# Shaping a minibinder against a phage tail assembly chaperone

The starting design was a 91-residue minibinder, modelled with its first helix and a later loop against a largely helical surface of the target, phage tail assembly chaperone protein E (also called 41 or 14).

Target sequence, possibly a single domain: MAFRLSKTRTFTATVHVGEESFVATFRALPDAQLSEFDAPGAETQKSFLRRVIAGLDGLLDDQDLPLGFSRELLEDLLDYSDLRVAMLGAYHTGFYRAKAGN

Starting binder: MELDGVEALMWLAFAPGDPEAVEAARRRIREVVREEAGDDPPSPEEVDRIVDRHVRRVQEHARANPESFTPSAGRRLAGELLDELRALARR

Here is the predicted structure of the unmutated complex.
């Protein structure tokens, strides 16, 4: 199969938050674009995660019904610093696992 | 020299919970150190001790300063760890 240079590559990774978890689908950014997001701060973390998150699965509402992915749901998650850090970690370790052939 | 396993381990310090990735990263780190050391490699226990110290330091810092963690933070922290491991390998 030929590799398409223009195709956005995706991968999934489990986001662990304490004893709970959910699955995120991420767009893999080229290494050159990562420097855009190196300034510290919540807004930079949010901007990176907005860029790379393409899907969220395994989230439940307060009645234990599945929440479908939406940009509104993502924005709700991004308000919590522990969730931002967990999603950042999942992006980079998931990218390593896909690259290494796990 | 590829540092992917070292970088992955530093990122796992932010959000641990993937034991297969942790083990793969540790295995890669021991391999890198053995390649650098040649005929007299440090023990796996000595390597693990240095790695564990750095991981604990990263986790403590992330807990206290969550908004300081950016996409390149793992690479920077991996470079620091690798410098220490190279010094160990060359002793």
């Amino acid at each position: 199969m030929a590799f398409r240079l223009s195709k956005t590559r995706t991968f999934t990774a489990t986001v662990h938050v304490g004893e709970e978890s959910f699955v995120a689908t991420f767009r893999a950014l080229p290494d050159a674009q990562l420097s855009e997001f190196d300034a510290p701060g919540a807004e930079t973390q949010k901007s990176f995660l907005r860029r790379v998150i393409a899907g969220l699965d395994g989230l439940l509402d307060d009645q234990d019904l599945p929440l479908g992915f939406s940009r509104e749901l993502l924005e709700d998650l991004l308000d919590y610093s522990d969730l931002r850090v967990a999603m950042l970690g999942a992006y980079h370790t998931g990218f390593y696992r896909a690259k290494a052939g796990n | 020299m590829e540092l992917d396993g070292v970088e992955a381990l530093m990122w796992l310090a932010f959000a641990p919970g993937d034991p297969e990735a942790v083990e793969a990263a540790r295995r890669r780190i021991r391999e890198v150190v053995r390649e650098e050391a040649g005929d007299d490699p440090p023990s796996p226990e000595e390597v693990d001790r240095i790695v564990d110290r750095h991981v604990r330091r990263v986790q403590e810092h992330a807990r206290a300063n969550p908004e300081s963690f950016t996409p390149s933070a793992g690479r920077r922290l991996a470079g620091e760890l690798l410098d220490e491991l190279r010094a160990l390998a060359r002793r």

From the binder's helix 1, Trp11 lay against the target's Leu88, Gly89 and His92, while Asp4 paired with target Lys99. Further along, binder Glu67 formed a salt bridge with target Arg84, and Pro71, opening helix 4, nestled against the target's Leu34, Phe37 and Phe48.

All structures and binding outcomes here were computed, not measured. Each round made substitutions in the best binder so far, the incumbent, and compared the variant with it.

## Round 1

For Ser72 to Pro, the model expected binding to fall sharply. The serine, early in helix 4, had hydrogen-bonded to target Asp38 through its backbone and side chain. Proline has neither an amide hydrogen nor a hydroxyl to offer, which may have mattered here, although the variant had no reliable pose to inspect.

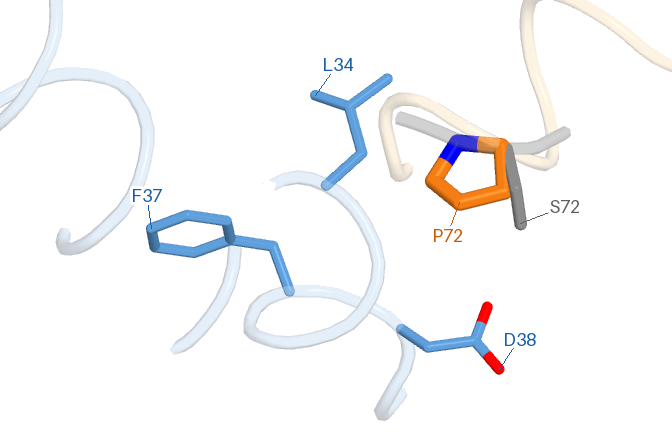
Ser72 to Pro near target Leu34, Phe37 and Asp38, with the old side chain gray, the new one orange and target residues blue. The close-ups each come from a single predicted structure, whose polar contacts are dashed; the discussion ignores those that don't recur across predictions.

## Round 2

In a word, the prediction for Gly5 to Val was worse, and by a wide margin. The glycine in helix 1 had only grazed target Tyr96, and the variant could not be placed with confidence. Valine branches right beside the backbone and may have fitted awkwardly there.

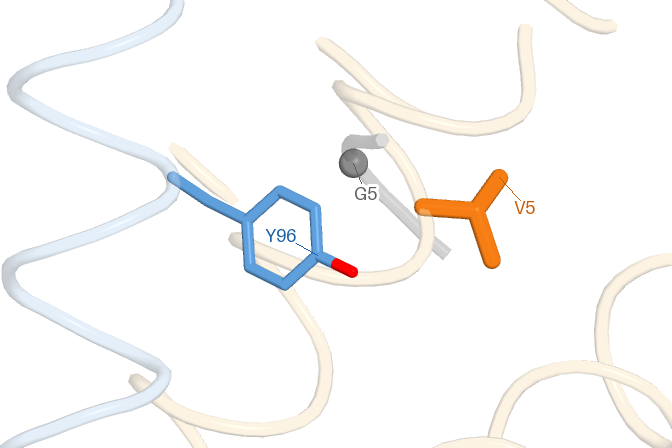
Gly5 to Val beside target Tyr96.

## Round 3

Predicted binding strength for the Glu67 to Arg variant seemed far lower than for the incumbent. This loop glutamate had rested on the target's Gly41 and Ala42 and paired with its Arg84. No dependable pose emerged, plausibly because reversing the charge turned attraction to Arg84 into repulsion.

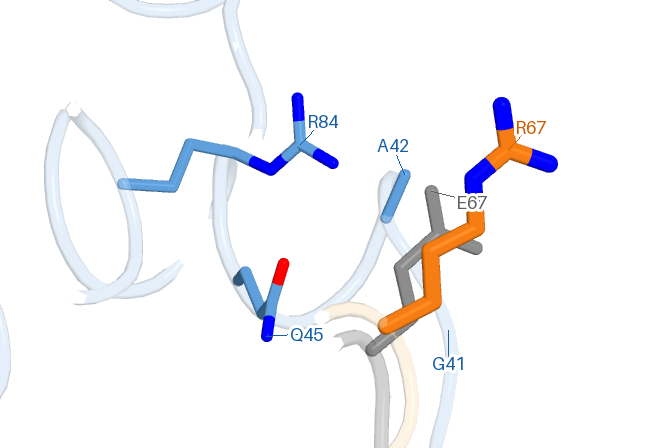
Glu67 to Arg with target Gly41, Ala42, Gln45 and Arg84.

## Round 4

The short version for Trp11 to Tyr, Phe69 to Tyr and Pro71 to Arg: likely worse binding. Trp11 had covered the target's Leu88, Gly89 and His92, and the Phe69 backbone had hydrogen-bonded to target Gln45. Pro71 had occupied a hydrophobic patch that would seem a poor home for arginine. With the pose uncertain and the substitutions combined, none could be singled out.

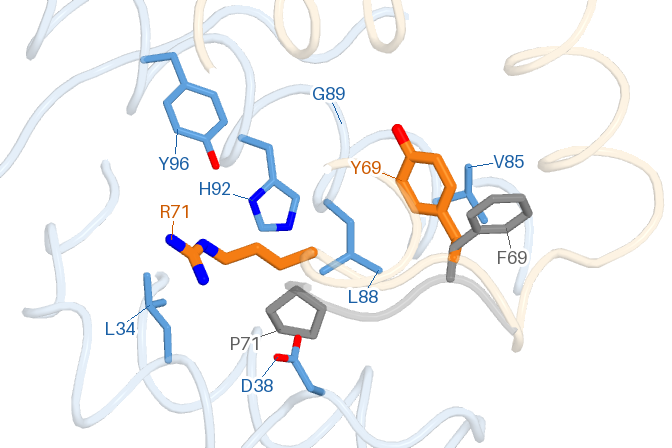
Pro71 to Arg and Phe69 to Tyr near target Leu34, Val85, Leu88 and His92.

## Round 5

Val22 to Leu was classified as strongly affinity-enhancing in the prediction, and the variant became the incumbent. Neither side chain, in helix 2, kept steady contact with the target. Elsewhere, binder Ala15, Asp18 and Glu67 gained packing against target Val85, His16 and Gln45 respectively, while a few contacts lapsed, including the Phe69 backbone bond to Gln45. The larger leucine perhaps adjusted the binder's internal packing and, through it, the face presented to the target.

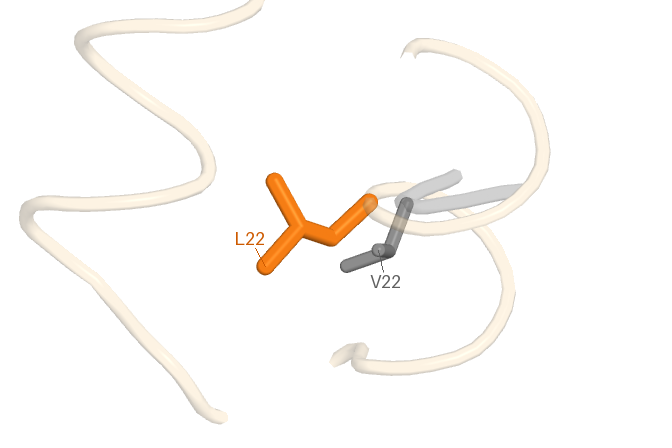
Val22 to Leu, with the old binder laid onto the new pose and no target residue close enough to draw.

## Round 6

The binder with Gly5 to Thr, Pro66 to Ser, Ser68 to Val and Ser72 to Thr was expected to bind much less avidly than the incumbent. Gly5 and Ser68 had only brushed the target, whereas Pro66 and Ser72 had hydrogen-bonded to its Gln45 and Asp38. The variant found no convincing pose. Threonine branches like the valine of round 2, and losing proline could have loosened the loop, but neither idea was isolated.

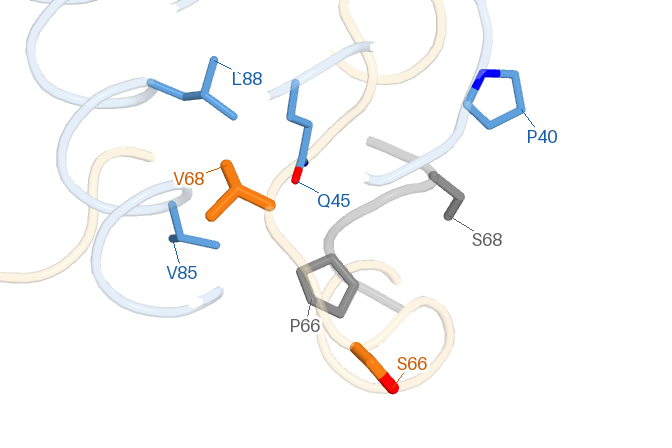
Ser68 to Val and Pro66 to Ser, laid onto the earlier design's pose near target Pro40, Gln45, Val85 and Leu88.

## Round 7

For Leu12 to Phe, the model expected binding to fall. Both side chains packed from helix 1 onto target Thr93, so the larger ring brought no new partner. The contacts did not explain the decline.

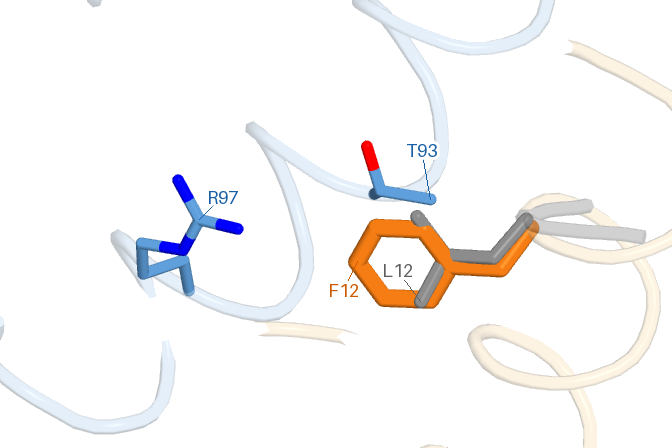
Leu12 to Phe with target Thr93 and Arg97.

## Round 8

Ser72 to Pro, now in the Leu22 background, could be summed up as much worse in the prediction. This time the model placed it, with proline packing on target Phe37 and Asp38 in place of serine's hydrogen bonds. Neighboring binder Thr70 lost its hold on target Asp38 and Pro40 and bonded to the Phe37 backbone instead. The new contacts apparently did not repay the loss of polar ones around Asp38.

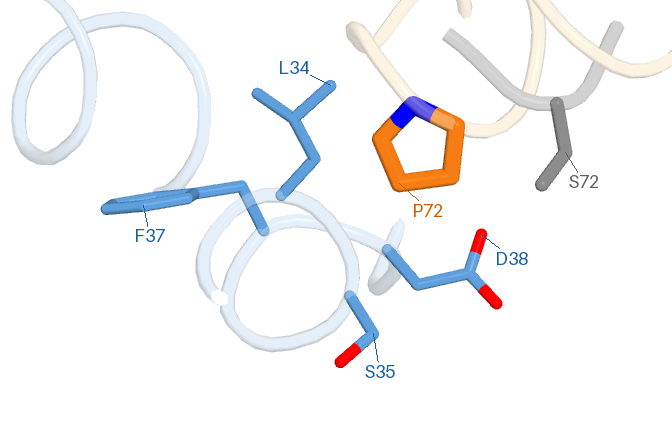
Ser72 to Pro with target Leu34, Ser35, Phe37 and Asp38.

## Round 9

Computed binding strength for the Phe69 to Leu variant seemed far below the incumbent's. The loop phenylalanine had no steady target contact at this stage, and leucine only skimmed target Gln45. Binder Trp11 regained target Gly89, but Thr70 lost its hydrogen bond to target Asp38. The ring may have been supporting this version of the loop, though such modest shifts hardly explained so large a drop.

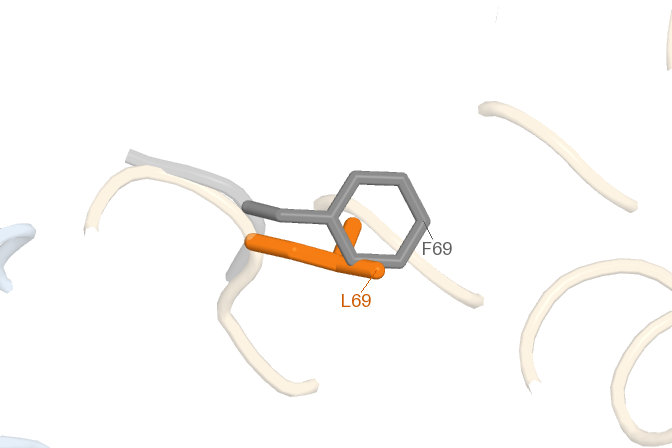
Phe69 to Leu, with no target residue near enough to draw.

## Round 10

The short version for Phe14 to Lys, Ala15 to Thr and Asp18 to Ala: likely much worse binding. Around the end of helix 1, Phe14 had packed on target Val85 and Leu88, Ala15 on Val85, and Asp18 on His16. No trustworthy pose remained. A charged lysine against that hydrophobic surface was one possible cause.

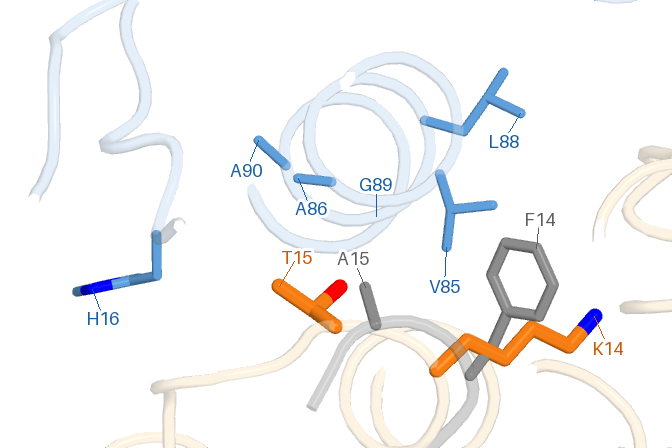
Ala15 to Thr and Phe14 to Lys near target His16, Val85, Ala86 and Leu88.

## Round 11

Phe14 to Ala, Ile29 to Leu and Ser72 to Pro were together predicted to be affinity-enhancing, and all were carried forward. Ala14 kept only a faint touch on target Val85, position 29 in helix 2 stayed off the interface, and Pro72 again packed on target Phe37 and Asp38. Binder Ala8, Trp11 and Pro66 picked up target Thr93, Gly89 and Ser81 respectively, while Thr70 let go of Asp38.

Pro72 alone had fared badly on this same incumbent, so the gain presumably required one or both of its companions. Removing the phenylalanine might have let helix 1 settle differently.

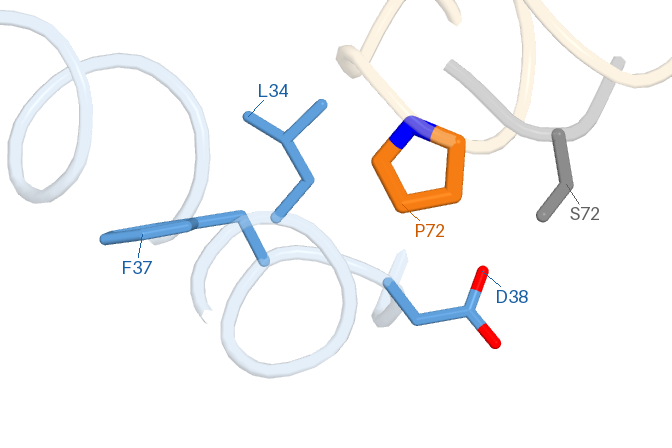
Ser72 to Pro beside target Leu34, Phe37 and Asp38.

## Round 12

With Asp4 to Glu, Glu7 to Arg and Trp11 to Phe, all in helix 1, the binder was predicted to hold the target far less avidly than the incumbent. Glu4 kept the salt bridge to target Lys99, but traded Tyr96 for Phe95 and came near the like-charged Asp31. Arg7 packed on target His92, Phe11 retained tryptophan's partners, and binder Leu12 lost target Thr93. Charge repulsion and a smaller ring could each have contributed.

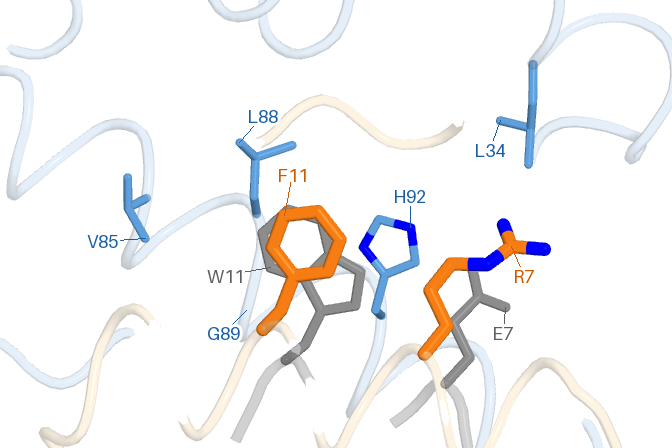
Trp11 to Phe and Glu7 to Arg near target Leu88, Gly89 and His92.

## Round 13

For Glu7 to Leu, Ala8 to Leu and Glu67 to Gln, the model expected a steep fall in binding. Leu7 lost glutamate's light touch on target His92, and Leu8 kept alanine's partners, target Thr93 and Tyr96. Gln67 preserved the backbone bond to target Gly41 but, being neutral, lost the Arg84 salt bridge. The bridge between binder Arg75 and target Asp31 also disappeared. Alongside round 3, this suggested that the charge at position 67 mattered.

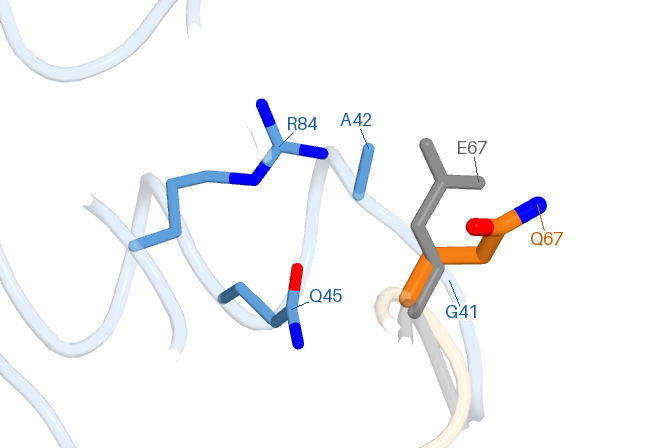
Glu67 to Gln with target Gly41, Ala42, Gln45 and Arg84.

## Round 14

The one-word prediction for Gly5 to Arg, Ala8 to Asn, Val32 to Ile and Phe69 to Leu was better, making this the incumbent. Arg5 packed on target Tyr96, an aromatic surface well suited to its long, flat-ended side chain. Asn8 kept Tyr96 but gave up Thr93, and Ile32 in helix 2 made no steady target contact. Leu69 maintained the backbone bond to target Gln45, which had returned by then, and added packing on Val85. Leu69 had been unfavorable alone in round 9, so context evidently mattered, and no single substitution could take the credit.

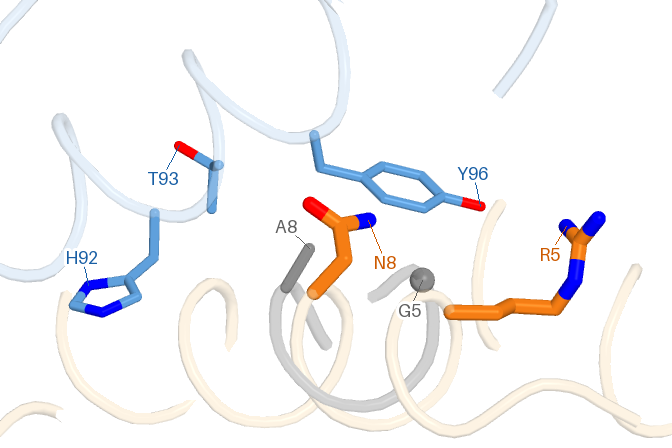
Ala8 to Asn and Gly5 to Arg near target His92, Thr93 and Tyr96.

## Round 15

With Ala14 to Tyr, Ala15 to Met, Pro66 to Glu and Pro71 to Arg, predicted binding seemed far weaker than the incumbent's. The alanines had sat by target Val85, Pro66 by Gln45 and Ser81, and Pro71 against Phe48, Leu88 and His92. The model could not settle on a pose. Added bulk, lost loop rigidity and a buried charge were all possible causes.

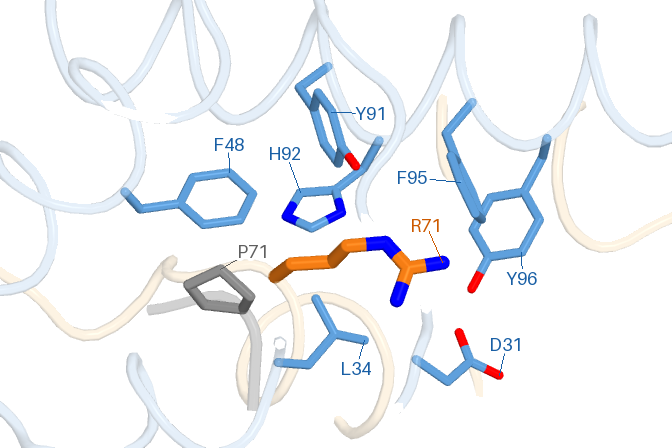
Pro71 to Arg among target Leu34, Phe48, Tyr91 and His92.

## Round 16

The short version for Arg5 to Lys, Ala14 to Phe, Ala15 to Val and Asp18 to Glu: likely much worse binding. Lys5 still packed on target Tyr96, Val15 added target Ala86, and Glu18 gained a hydrogen bond to target His16 and a salt bridge to Arg97. However, the restored Phe14 found no steady partner, and binder Pro66 lost target Ser81. The contacts left the size of the decline unexplained, a reminder that extra interactions need not improve a design.

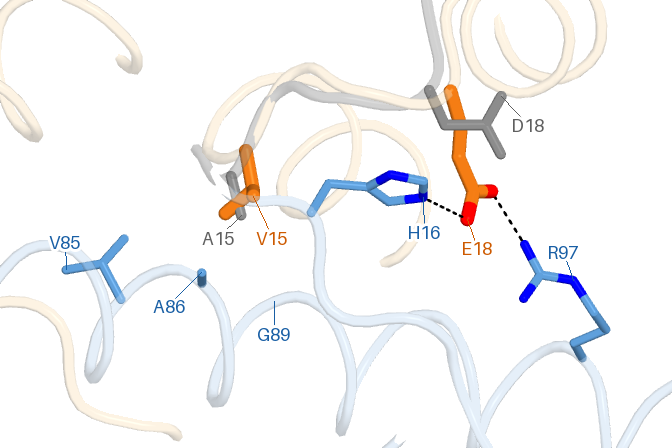
Ala15 to Val and Asp18 to Glu near target His16, Val85, Ala86 and Arg97.

## Round 17

Asp18 to Tyr was classified as roughly affinity-neutral in the prediction, and the incumbent stayed. The loop tyrosine packed on target His16, which aspartate had only grazed. Binder Pro16 gained target Ala86 while Ala15 lost target Val85, so the changes may have cancelled out.

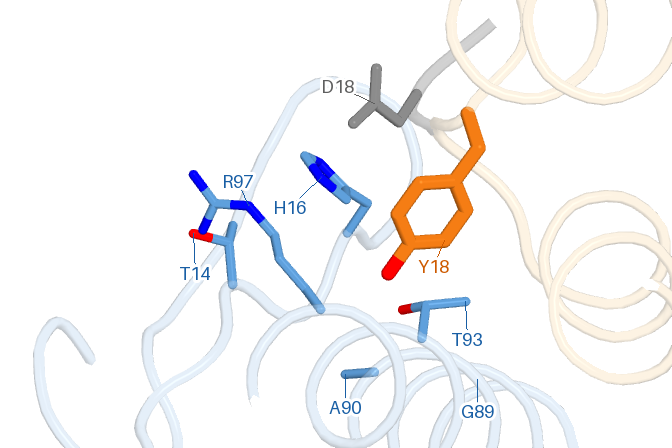
Asp18 to Tyr near target Thr14, His16, Thr93 and Arg97.

## The final design and what the target wants

The best design came from round 14, with a confidently modelled interface and far better predicted binding than the start. It carried Gly5 to Arg, Ala8 to Asn, Phe14 to Ala, Val22 to Leu, Ile29 to Leu, Val32 to Ile, Phe69 to Leu and Ser72 to Pro.

Final binder: MELDRVENLMWLAAAPGDPEALEAARRRLREIVREEAGDDPPSPEEVDRIVDRHVRRVQEHARANPESLTPPAGRRLAGELLDELRALARR

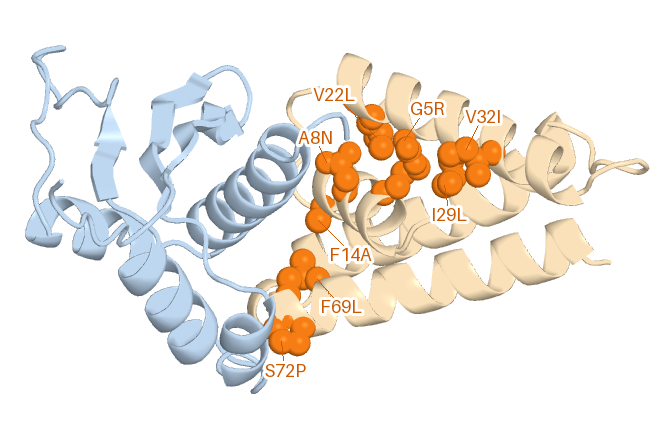
The final complex, with the target pale blue, the binder pale orange and side chains that differ from the start shown as orange spheres.

Along binder helix 1, the predictions favored a large aromatic, Trp11, over the target's Leu88, Gly89 and His92, with Leu12 on Thr93. Binder Asp4, Arg5 and Asn8 gathered around target Tyr96, with Asp4 also pairing with Lys99. Small residues at binder positions 14 and 15 suited the final arrangement near target Val85, though they were varied only in combinations.

In the later loop and helix 4, the predictions favored an acid at binder position 67 for target Arg84, backbone hydrogen bonds from Pro66 and Leu69 to target Gln45, and compact, nonpolar Pro71 against target Phe48, Leu88 and His92. Binder Arg75 and Arg76 answered the target's Asp31 and Asp38. Leu69 and Pro72 helped form the final interface but were unfavorable when introduced alone. Away from the interface, Leu22 gave the only predicted gain traceable to a single substitution.

The predictions argued against a positive charge at binder position 67, valine at 5 and phenylalanine at 12. More tentatively, since these came only in combinations, they disfavored neutralizing Glu67, shrinking Trp11, replacing Pro66 and putting arginine at 71.